Mutating a minibinder against a MarR family regulator

The target was a MarR family winged helix-turn-helix transcriptional regulator from Acaricomes phytoseiuli.

Target sequence: MQSYFPADQGVRSVEAGLPDPGEQDLIALASALRVKWEGALLDCLSEGGFPDILPRHGAILAHLIPEGRRATEFSTLSGLSKQKIGMIADELEALGYLTRAPDPSDRRAKLLVPTKRGLSQMRFARSVVESMESGAIGAIGESRFVELKQSLLEIVDLPLEVPENS

Starting binder: SRYRFYYFLDRFEYLYDYNYGDDEIYDEIFNIFEDYYNRYKDEIRRDREVYRAFRRMWRYYRR

In silico complex, binder last:
């Protein structure tokens, strides 16, 4: 049996009409989760000593690791061009969250590496996300929450099947 | 349902990020956001969580 991606059709019709409550496809639910939880995270960051973090900074900060990553990795993970990633990185460097350093495995390459303030922001953001997950566990139960996360991981990792004939 | 508004906001944040650094396109994207809000204002304001999501958009993306 062939499968295809009907997401574009659903997306295009959203403005023209509202879906019924029972017509919540996975993309719409994921969008709601992301917007609500990212919004709460940003509010917490603002109150927690990081009021200079803006939504666009998530293109780097959400994917940053203590060892650093190359700019191309952030471009791939975020979907933004390398030029946009470079501009966001310059902004975050000026704000004191990251710096550029040579890649130990290839001296011609540069890594974006968190500073001490960057690490503090990353730890704080992680704690906020953990708190929101605890709230979700309180609402739906740990067993259902763990199953939800595991299912999402499996779905994200599935190879996408593209219809053979266009 | 309320989920169409979250979907709109999700796409809008992507458009802002995608065009970061282009002031003319930025203004046009923000105008689209404002027109959308004004068109659905009554529905949005009746849903406290949706309204809060729109308020955050103003806070973080307003010029």
């Amino acid at each position: 049996m062939q499968s295809y991606f009907p997401a574009d059709q659903g997306v295009r019709s959203v403005e023209a009409g509202l879906p019924d409550p029972g017509e919540q496809d996975l993309i719409a639910l994921a969008s709601a989760l992301r917007v609500k939880w990212e919004g709460a995270l940003l509010d917490c960051l603002s109150e927690g000593g990081f009021p200079d973090i803006l939504p666009r900074h998530g293109a780097i900060l959400a994917h940053l690791i203590p060892e650093g990553r190359r700019a191309t990795e952030f471009s791939t993970l975020s979907g933004l061009s390398k030029q946009k990633i470079g501009m966001i990185a310059d902004e975050l460097e000026a704000l004191g969250y990251l710096t550029r350093a040579p890649d130990p495995s290839d001296r011609r390459a540069k890594l974006l590496v968190p500073t001490k303030r960057g690490l503090s922001q990353m730890r704080f953001a992680r704690s906020v996300v953990e708190s929101m997950e605890s709230g979700a566990i309180g609402a739906i139960g740990e067993s259902r929450f763990v199953e939800l996360k595991q299912s999402l991981l499996e779905i994200v990792d599935l190879p996408l099947e593209v219809p053979e004939n266009s | 349902s309320r989920y169409r508004f979250y979907y709109f906001l999700d796409r809008f944040e992507y458009l802002y990020d995608y065009n970061y650094g282009d002031d003319e396109i930025y203004d046009e994207i923000f105008n689209i956001f404002e027109d959308y809000y004004n068109r659905y204002k009554d529905e949005i304001r009746r849903d406290r969580e949706v309204y809060r999501a729109f308020r955050r958009m103003w806070r973080y993306y307003r010029r």

All structures and effects on binding described here came from computational predictions, and none was measured.

Step 1. With Y6→E, D10→Y, Y18→E and R56→K applied together, the baseline (the best design so far, here the starting binder) was predicted to remain by far the better binder. In helix 1, Y6 had rested against target A32, V35 and K36, D10 had bonded to target S31 and R34, and Y18 had covered target L80. In helix 3, R56 had paired with target D43. The variant could not be placed reliably, so no single mutation could be blamed.

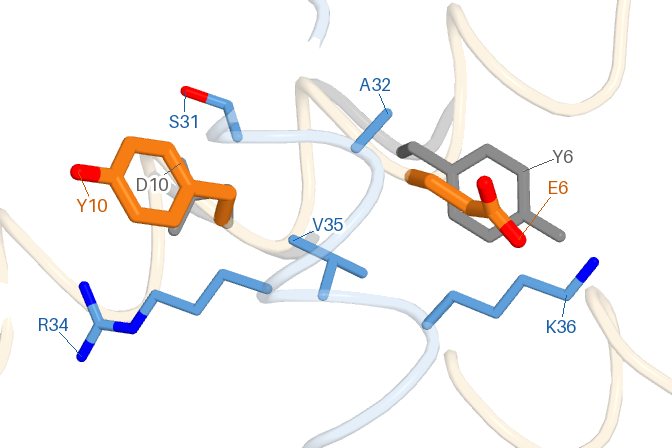
D10→Y and Y6→E near target S31, A32, R34, V35 and K36, with old side chains gray, new ones orange and target residues blue. Dashes in these pictures mark polar contacts in a single prediction; a bond that most other predictions lack is treated as absent in the text.

Step 2. The variant with Y3→D and Y18→M came out of the prediction as a far looser binder than the baseline. Y3, early in helix 1, had lain against target Q24 and A32, and Y18 against target L80. Again the model found no dependable arrangement. Trading an aromatic ring for a short, charged aspartate was a plausible cause, though the pair left that open.

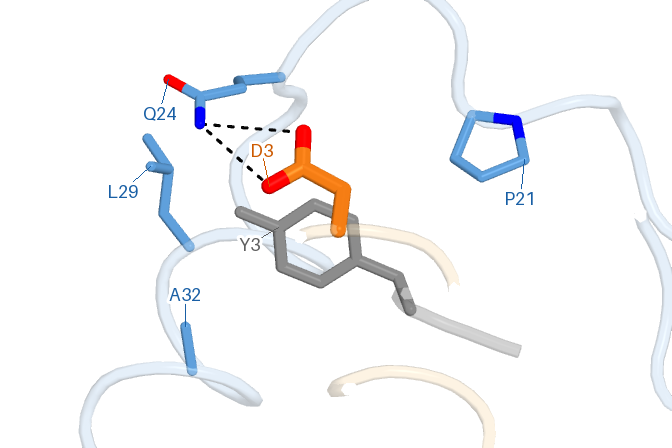
Y3→D with target P21, Q24, L29 and A32.

Step 3. With E13→M and Y18→Q, the binder was expected to bind more tightly. E13 had formed a salt bridge with target R34 but sat close to the like charge of target E38. Methionine kept contact with that arginine and presumably relieved the repulsion. Q18 exchanged packing on target L80 for a hydrogen bond to the backbone of target G79. The binder also shifted, gaining and losing contacts elsewhere, so credit could not be divided. Both mutations entered the baseline.

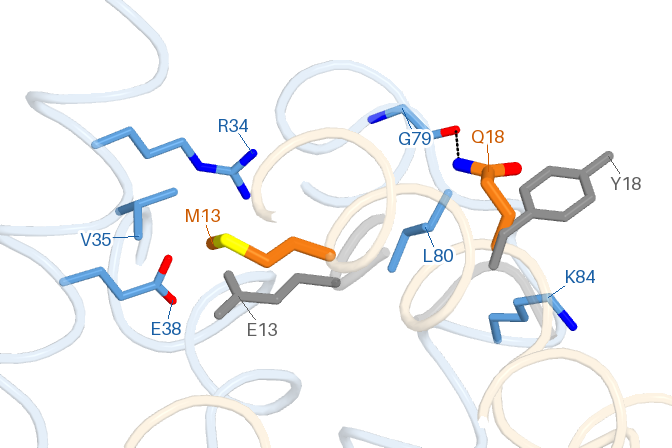
E13→M and Y18→Q with target R34, V35, E38, G79, L80 and K84.

Step 4. The binder was changed by I32→A, and the predicted outcome was an improvement. This helix 2 isoleucine had made no consistent contact with the target, whereas alanine sat against target F5. The smaller side chain probably left room for that ring, on the target's N-terminal loop, to settle against the binder. The mutation was kept.

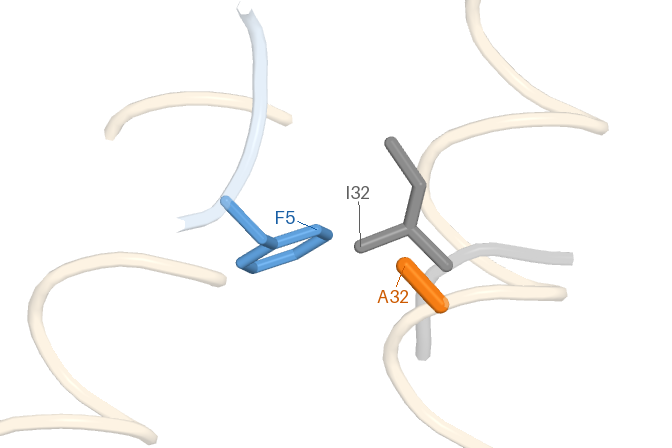
I32→A with target F5.

Step 5. On this prediction, I25→K and R39→K made binding about the same. Both lay in helix 2, where I25 had only grazed target Y4 and R39 had no lasting partner in the baseline. Neither lysine engaged the target, so there was apparently little to gain or lose. The baseline stayed.

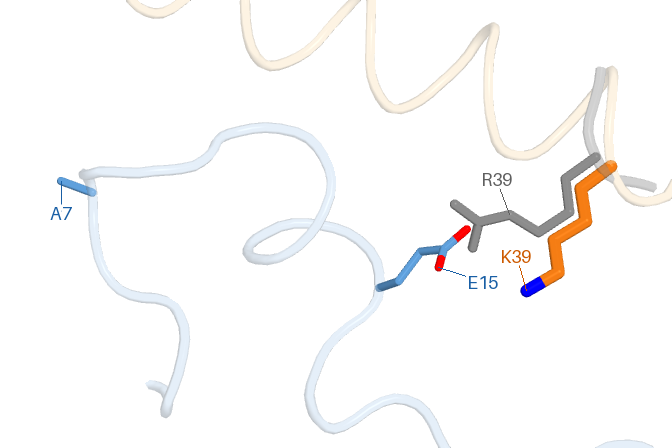
R39→K with target A7 and E15.

Step 6. Against M13→L, D17→T, I29→V and R56→Q together, the baseline was predicted to be much the better binder. M13 had spread across target R34, V35 and E38, while leucine made only glancing contacts. T17 gave up a salt bridge with target R34 to lie against target R56 and L80, and V29 lost the hold of I29 on target Y4 and F5. Q56 hydrogen-bonded to target D43 but lacked the arginine's charge. Any of these losses could have contributed.

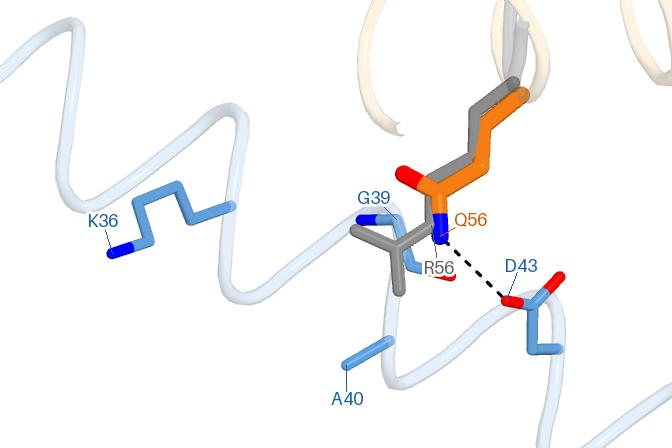
R56→Q with target K36, G39, A40 and D43.

Step 7. The Y3→V variant was modelled as far looser than the baseline. Tyrosine had spanned target Q24, L29 and A32, but valine reached only target A28 and A32. The binder moved, and despite some new packing, Y6 left target K36 while Y16 and Y20 lost hydrogen bonds to target R56. Together with step 2, this suggested that a large ring at position 3 helped seat the whole helix.

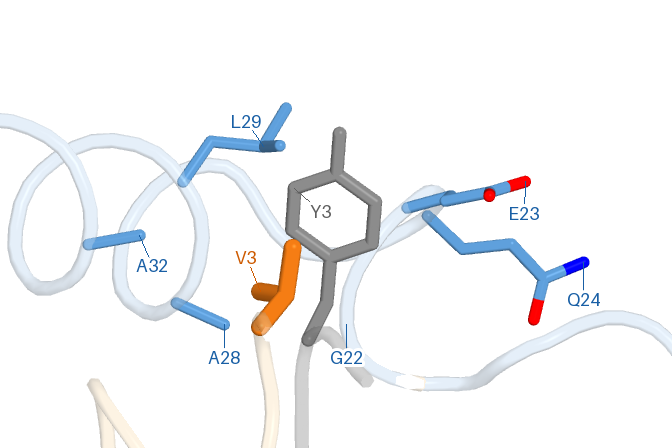
Y3→V with target G22, E23, Q24, A28, L29 and A32.

Step 8. With M13→L alone, the binder was expected to bind much less tightly. Leucine retained target R34 but lost target V35 and E38. Although both residues are hydrophobic, methionine is longer, unbranched and more flexible, which probably let it follow the surface of this target helix. This mutation could by itself have accounted for the decline in step 6.

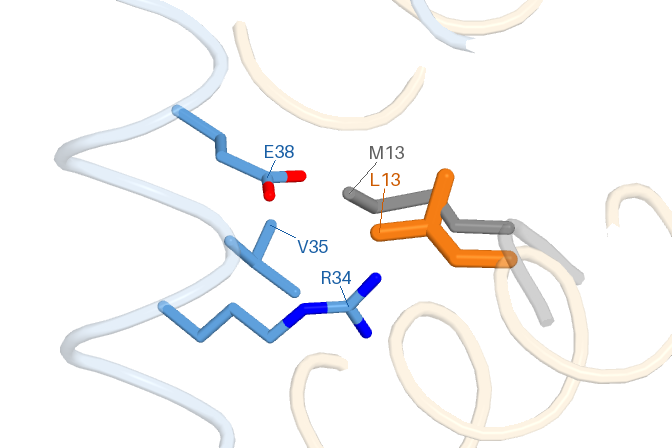
M13→L with target R34, V35 and E38.

Step 9. The mutation D10→Q led to a predicted decline in binding. Aspartate had hydrogen-bonded to target S31 and formed a salt bridge with target R34. Neutral glutamine still touched the serine but made neither bond. Added packing by binder Y6 and R56 did not compensate, which pointed to a need for negative charge here.

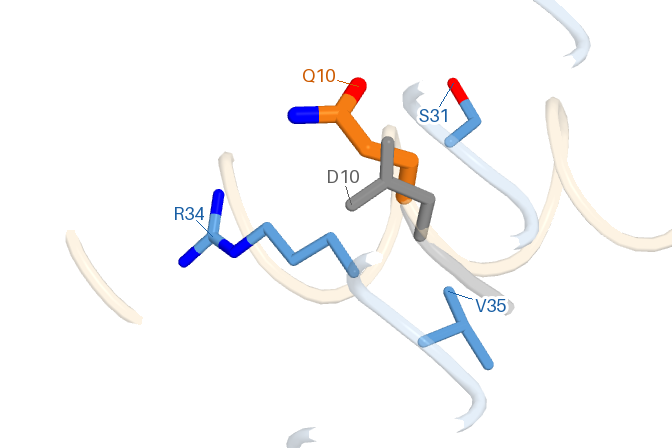
D10→Q with target S31, R34 and V35.

Step 10. In the model, F8→H, D10→E, F12→M and D17→E together left binding about level. E10 lost the hydrogen bond to target S31 but kept the salt bridge with target R34, as did E17. Replacing the helix 1 phenylalanines removed their packing on target F5. Preserving the charges may have been enough, although gains and losses could also have cancelled. None of the mutations was kept.

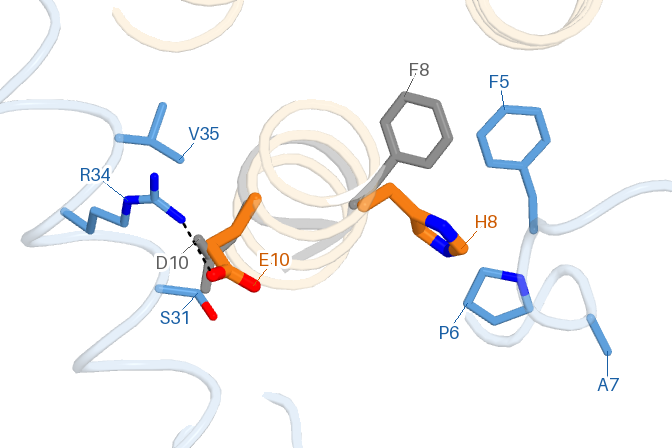
D10→E and F8→H with target F5, P6, A7, S31, R34 and V35.

Step 11. With Y7→L, the baseline was predicted to be roughly matched. Tyrosine had rested on target I27, and leucine covered both I27 and the neighbouring A28. This nonpolar patch seemed to accept an aliphatic side chain as readily as a ring. The baseline retained Y7.

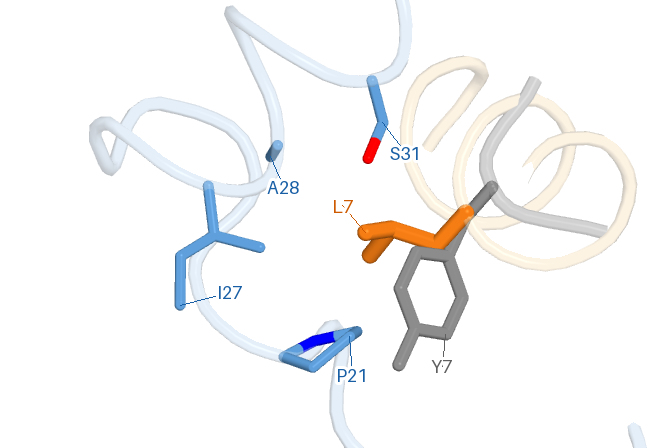
Y7→L with target P21, I27, A28 and S31.

Step 12. The R56→N variant was computed to be a looser binder than the baseline. Arginine had lain across target G39 and formed a salt bridge with target D43, whereas the short asparagine offered only a hydrogen bond to D43. Binder R52 picked up a salt bridge with that aspartate, without rescuing the result. Glycine leaves an open patch on a helix, and arginine's length and charge both appeared useful there.

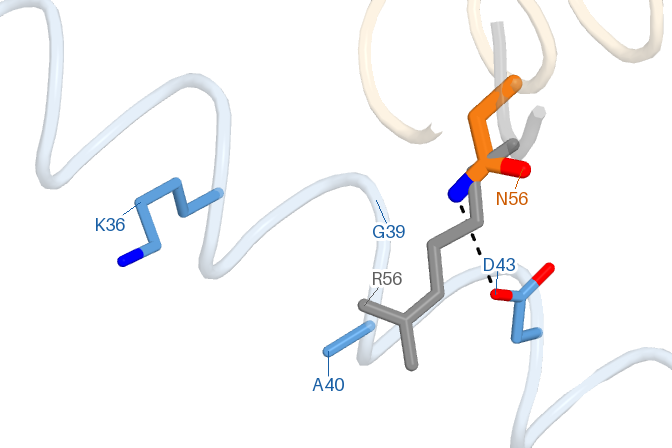
R56→N with target K36, G39, A40 and D43.

Step 13. With D10→P, the binder was expected to bind less tightly. Proline touched target V35 but gave up the bonds to target S31 and R34, and binder Y6 slipped off target K36. Proline also lacks the backbone NH that a helix uses for hydrogen bonding, so distortion of helix 1 may have added to the loss of charge.

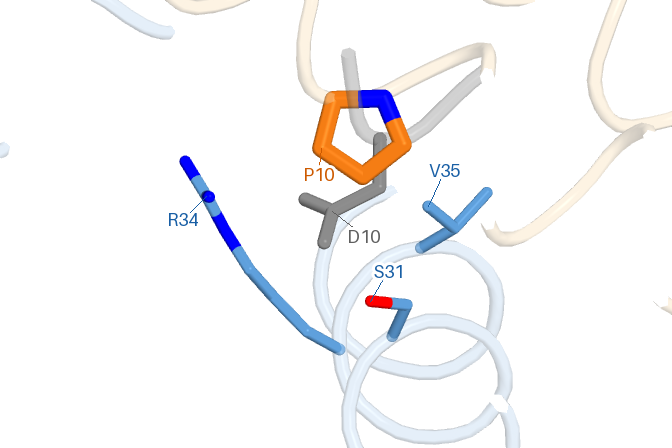
D10→P with target S31, R34 and V35.

Step 14. The binder received S1→N, Y14→D, D17→L and I25→K, and the predicted outcome was an improvement. Y14 had no regular target contact, but D14 took over the salt bridge with target R34 from D17. L17 meanwhile settled against target R56 and L80. N1 only brushed target P21 and Q24, and K25 stayed clear of the target. Moving the charge one helical turn while adding nonpolar contact was the likeliest explanation, though no mutation was isolated. All four joined the baseline.

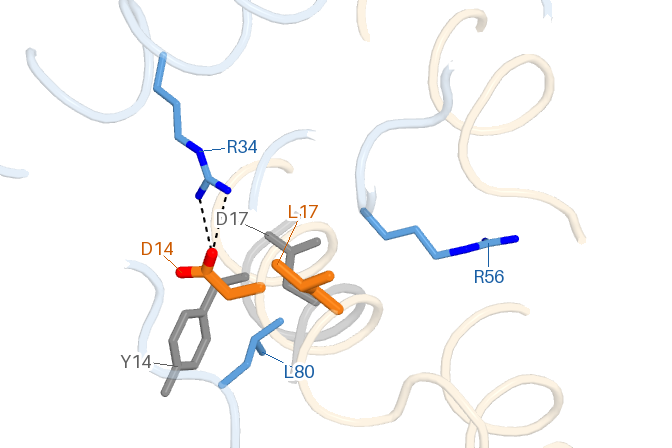
D17→L and Y14→D with target R34, R56 and L80.

Step 15. As predicted here, N31→R and E49→D made little difference to binding. Position 31 in helix 2 had no stable target contact with either side chain. In helix 3, D49 preserved the salt bridge that E49 had made with target K36, so the shorter acid apparently still reached. Neither mutation was adopted.

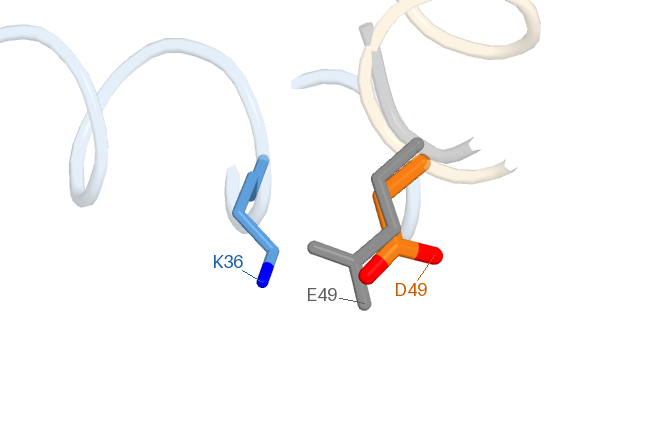
E49→D with target K36.

Step 16. Set against F8→Y, L17→N, Y40→L and E49→K, the baseline remained the better binder in the prediction. Y8 kept target F5 and added target P6, while L40 lost only a faint contact with target R12. The polar N17 stayed on target R56 but lost target L80, and K49 broke the salt bridge with target K36 by reversing the charge. These last two mutations were the more probable causes, but were not tested separately.

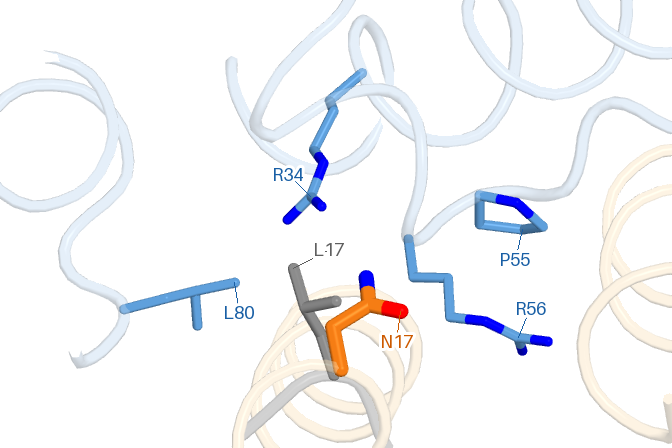
L17→N with target R34, P55, R56 and L80.

Step 17. The variant carrying R4→Q, F8→L, F12→W and R56→E was modelled as looser than the baseline. Position 4 had no settled contact before or after, and L8 and W12 both lost target F5. E56 still lay on target G39, but lost the hydrogen bond to its backbone and put a negative charge beside target D43. Because step 10 had tolerated losing both phenylalanines, and step 12 had shown a cost to replacing the arginine, the charge reversal was the main suspect.

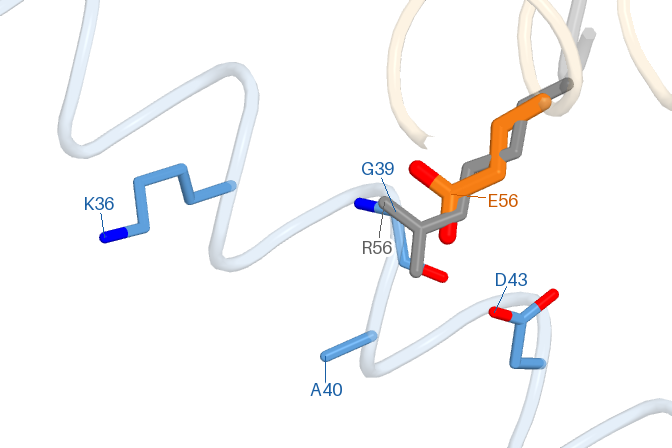
R56→E with target K36, G39, A40 and D43.

Step 18. With E49→D alone, the binder was expected to bind about as tightly as the baseline. The salt bridge with target K36 persisted. Elsewhere, binder Y3 gained contact with target L29 and binder R56 lost its hydrogen bond to the backbone of target G39. As in step 15, either acid seemed to serve, and E49 stayed.

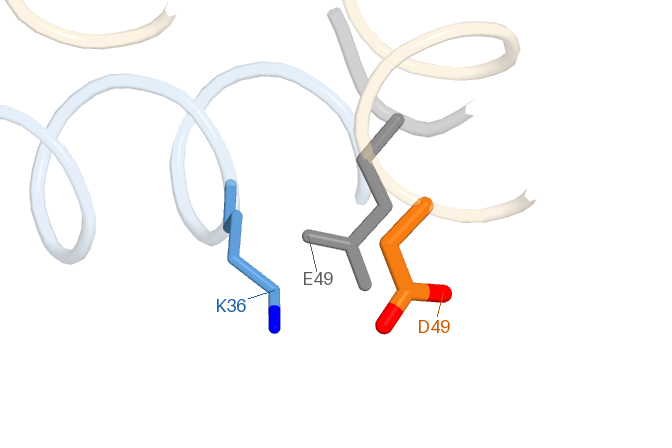
E49→D with target K36.

The best design overall was the baseline from step 14, carrying S1→N, E13→M, Y14→D, D17→L, Y18→Q, I25→K and I32→A. It was predicted to bind far better than the starting design, with a confidently modelled interface.

Final binder: NRYRFYYFLDRFMDLYLQNYGDDEKYDEIFNAFEDYYNRYKDEIRRDREVYRAFRRMWRYYRR

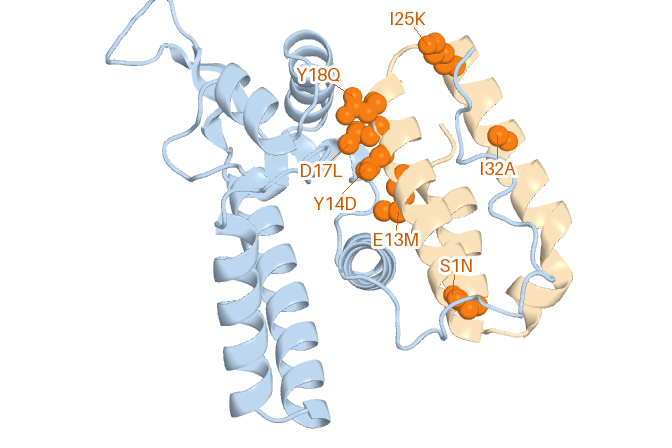
The whole final complex, with the target pale blue, the binder pale orange and side chains that differ from the start shown as orange spheres.

The predictions favored a binder whose helix 1 ran along the target helix bearing S31, R34 and V35. Single mutations gave the firmest guidance: tyrosine at binder position 3 against target Q24 and A32, aspartate at 10 for target S31 and R34, and methionine at 13 across target R34 and V35. Beyond helix 1, they favored a small alanine at 32 beside target F5 and arginine at 56 reaching over target G39 to D43. Position 7 accepted tyrosine or leucine, and position 49 either acid opposite target K36.

Grouped mutations lent weaker support to aspartate at 14 for target R34, leucine at 17 against target R56 and L80, and glutamine at 18 by the target G79 backbone. Binder Y6, Y20, R59 and Y60 also carried the modelled interface, but were never changed alone. Y6 lay on target A32, V35 and K36, Y20 on target R56, M87, I88 and E91, and R59 and Y60 around target D43.

The predictions argued against a small residue at binder position 3, a neutral residue at 10, leucine at 13, isoleucine at 32, and a short or acidic side chain at 56.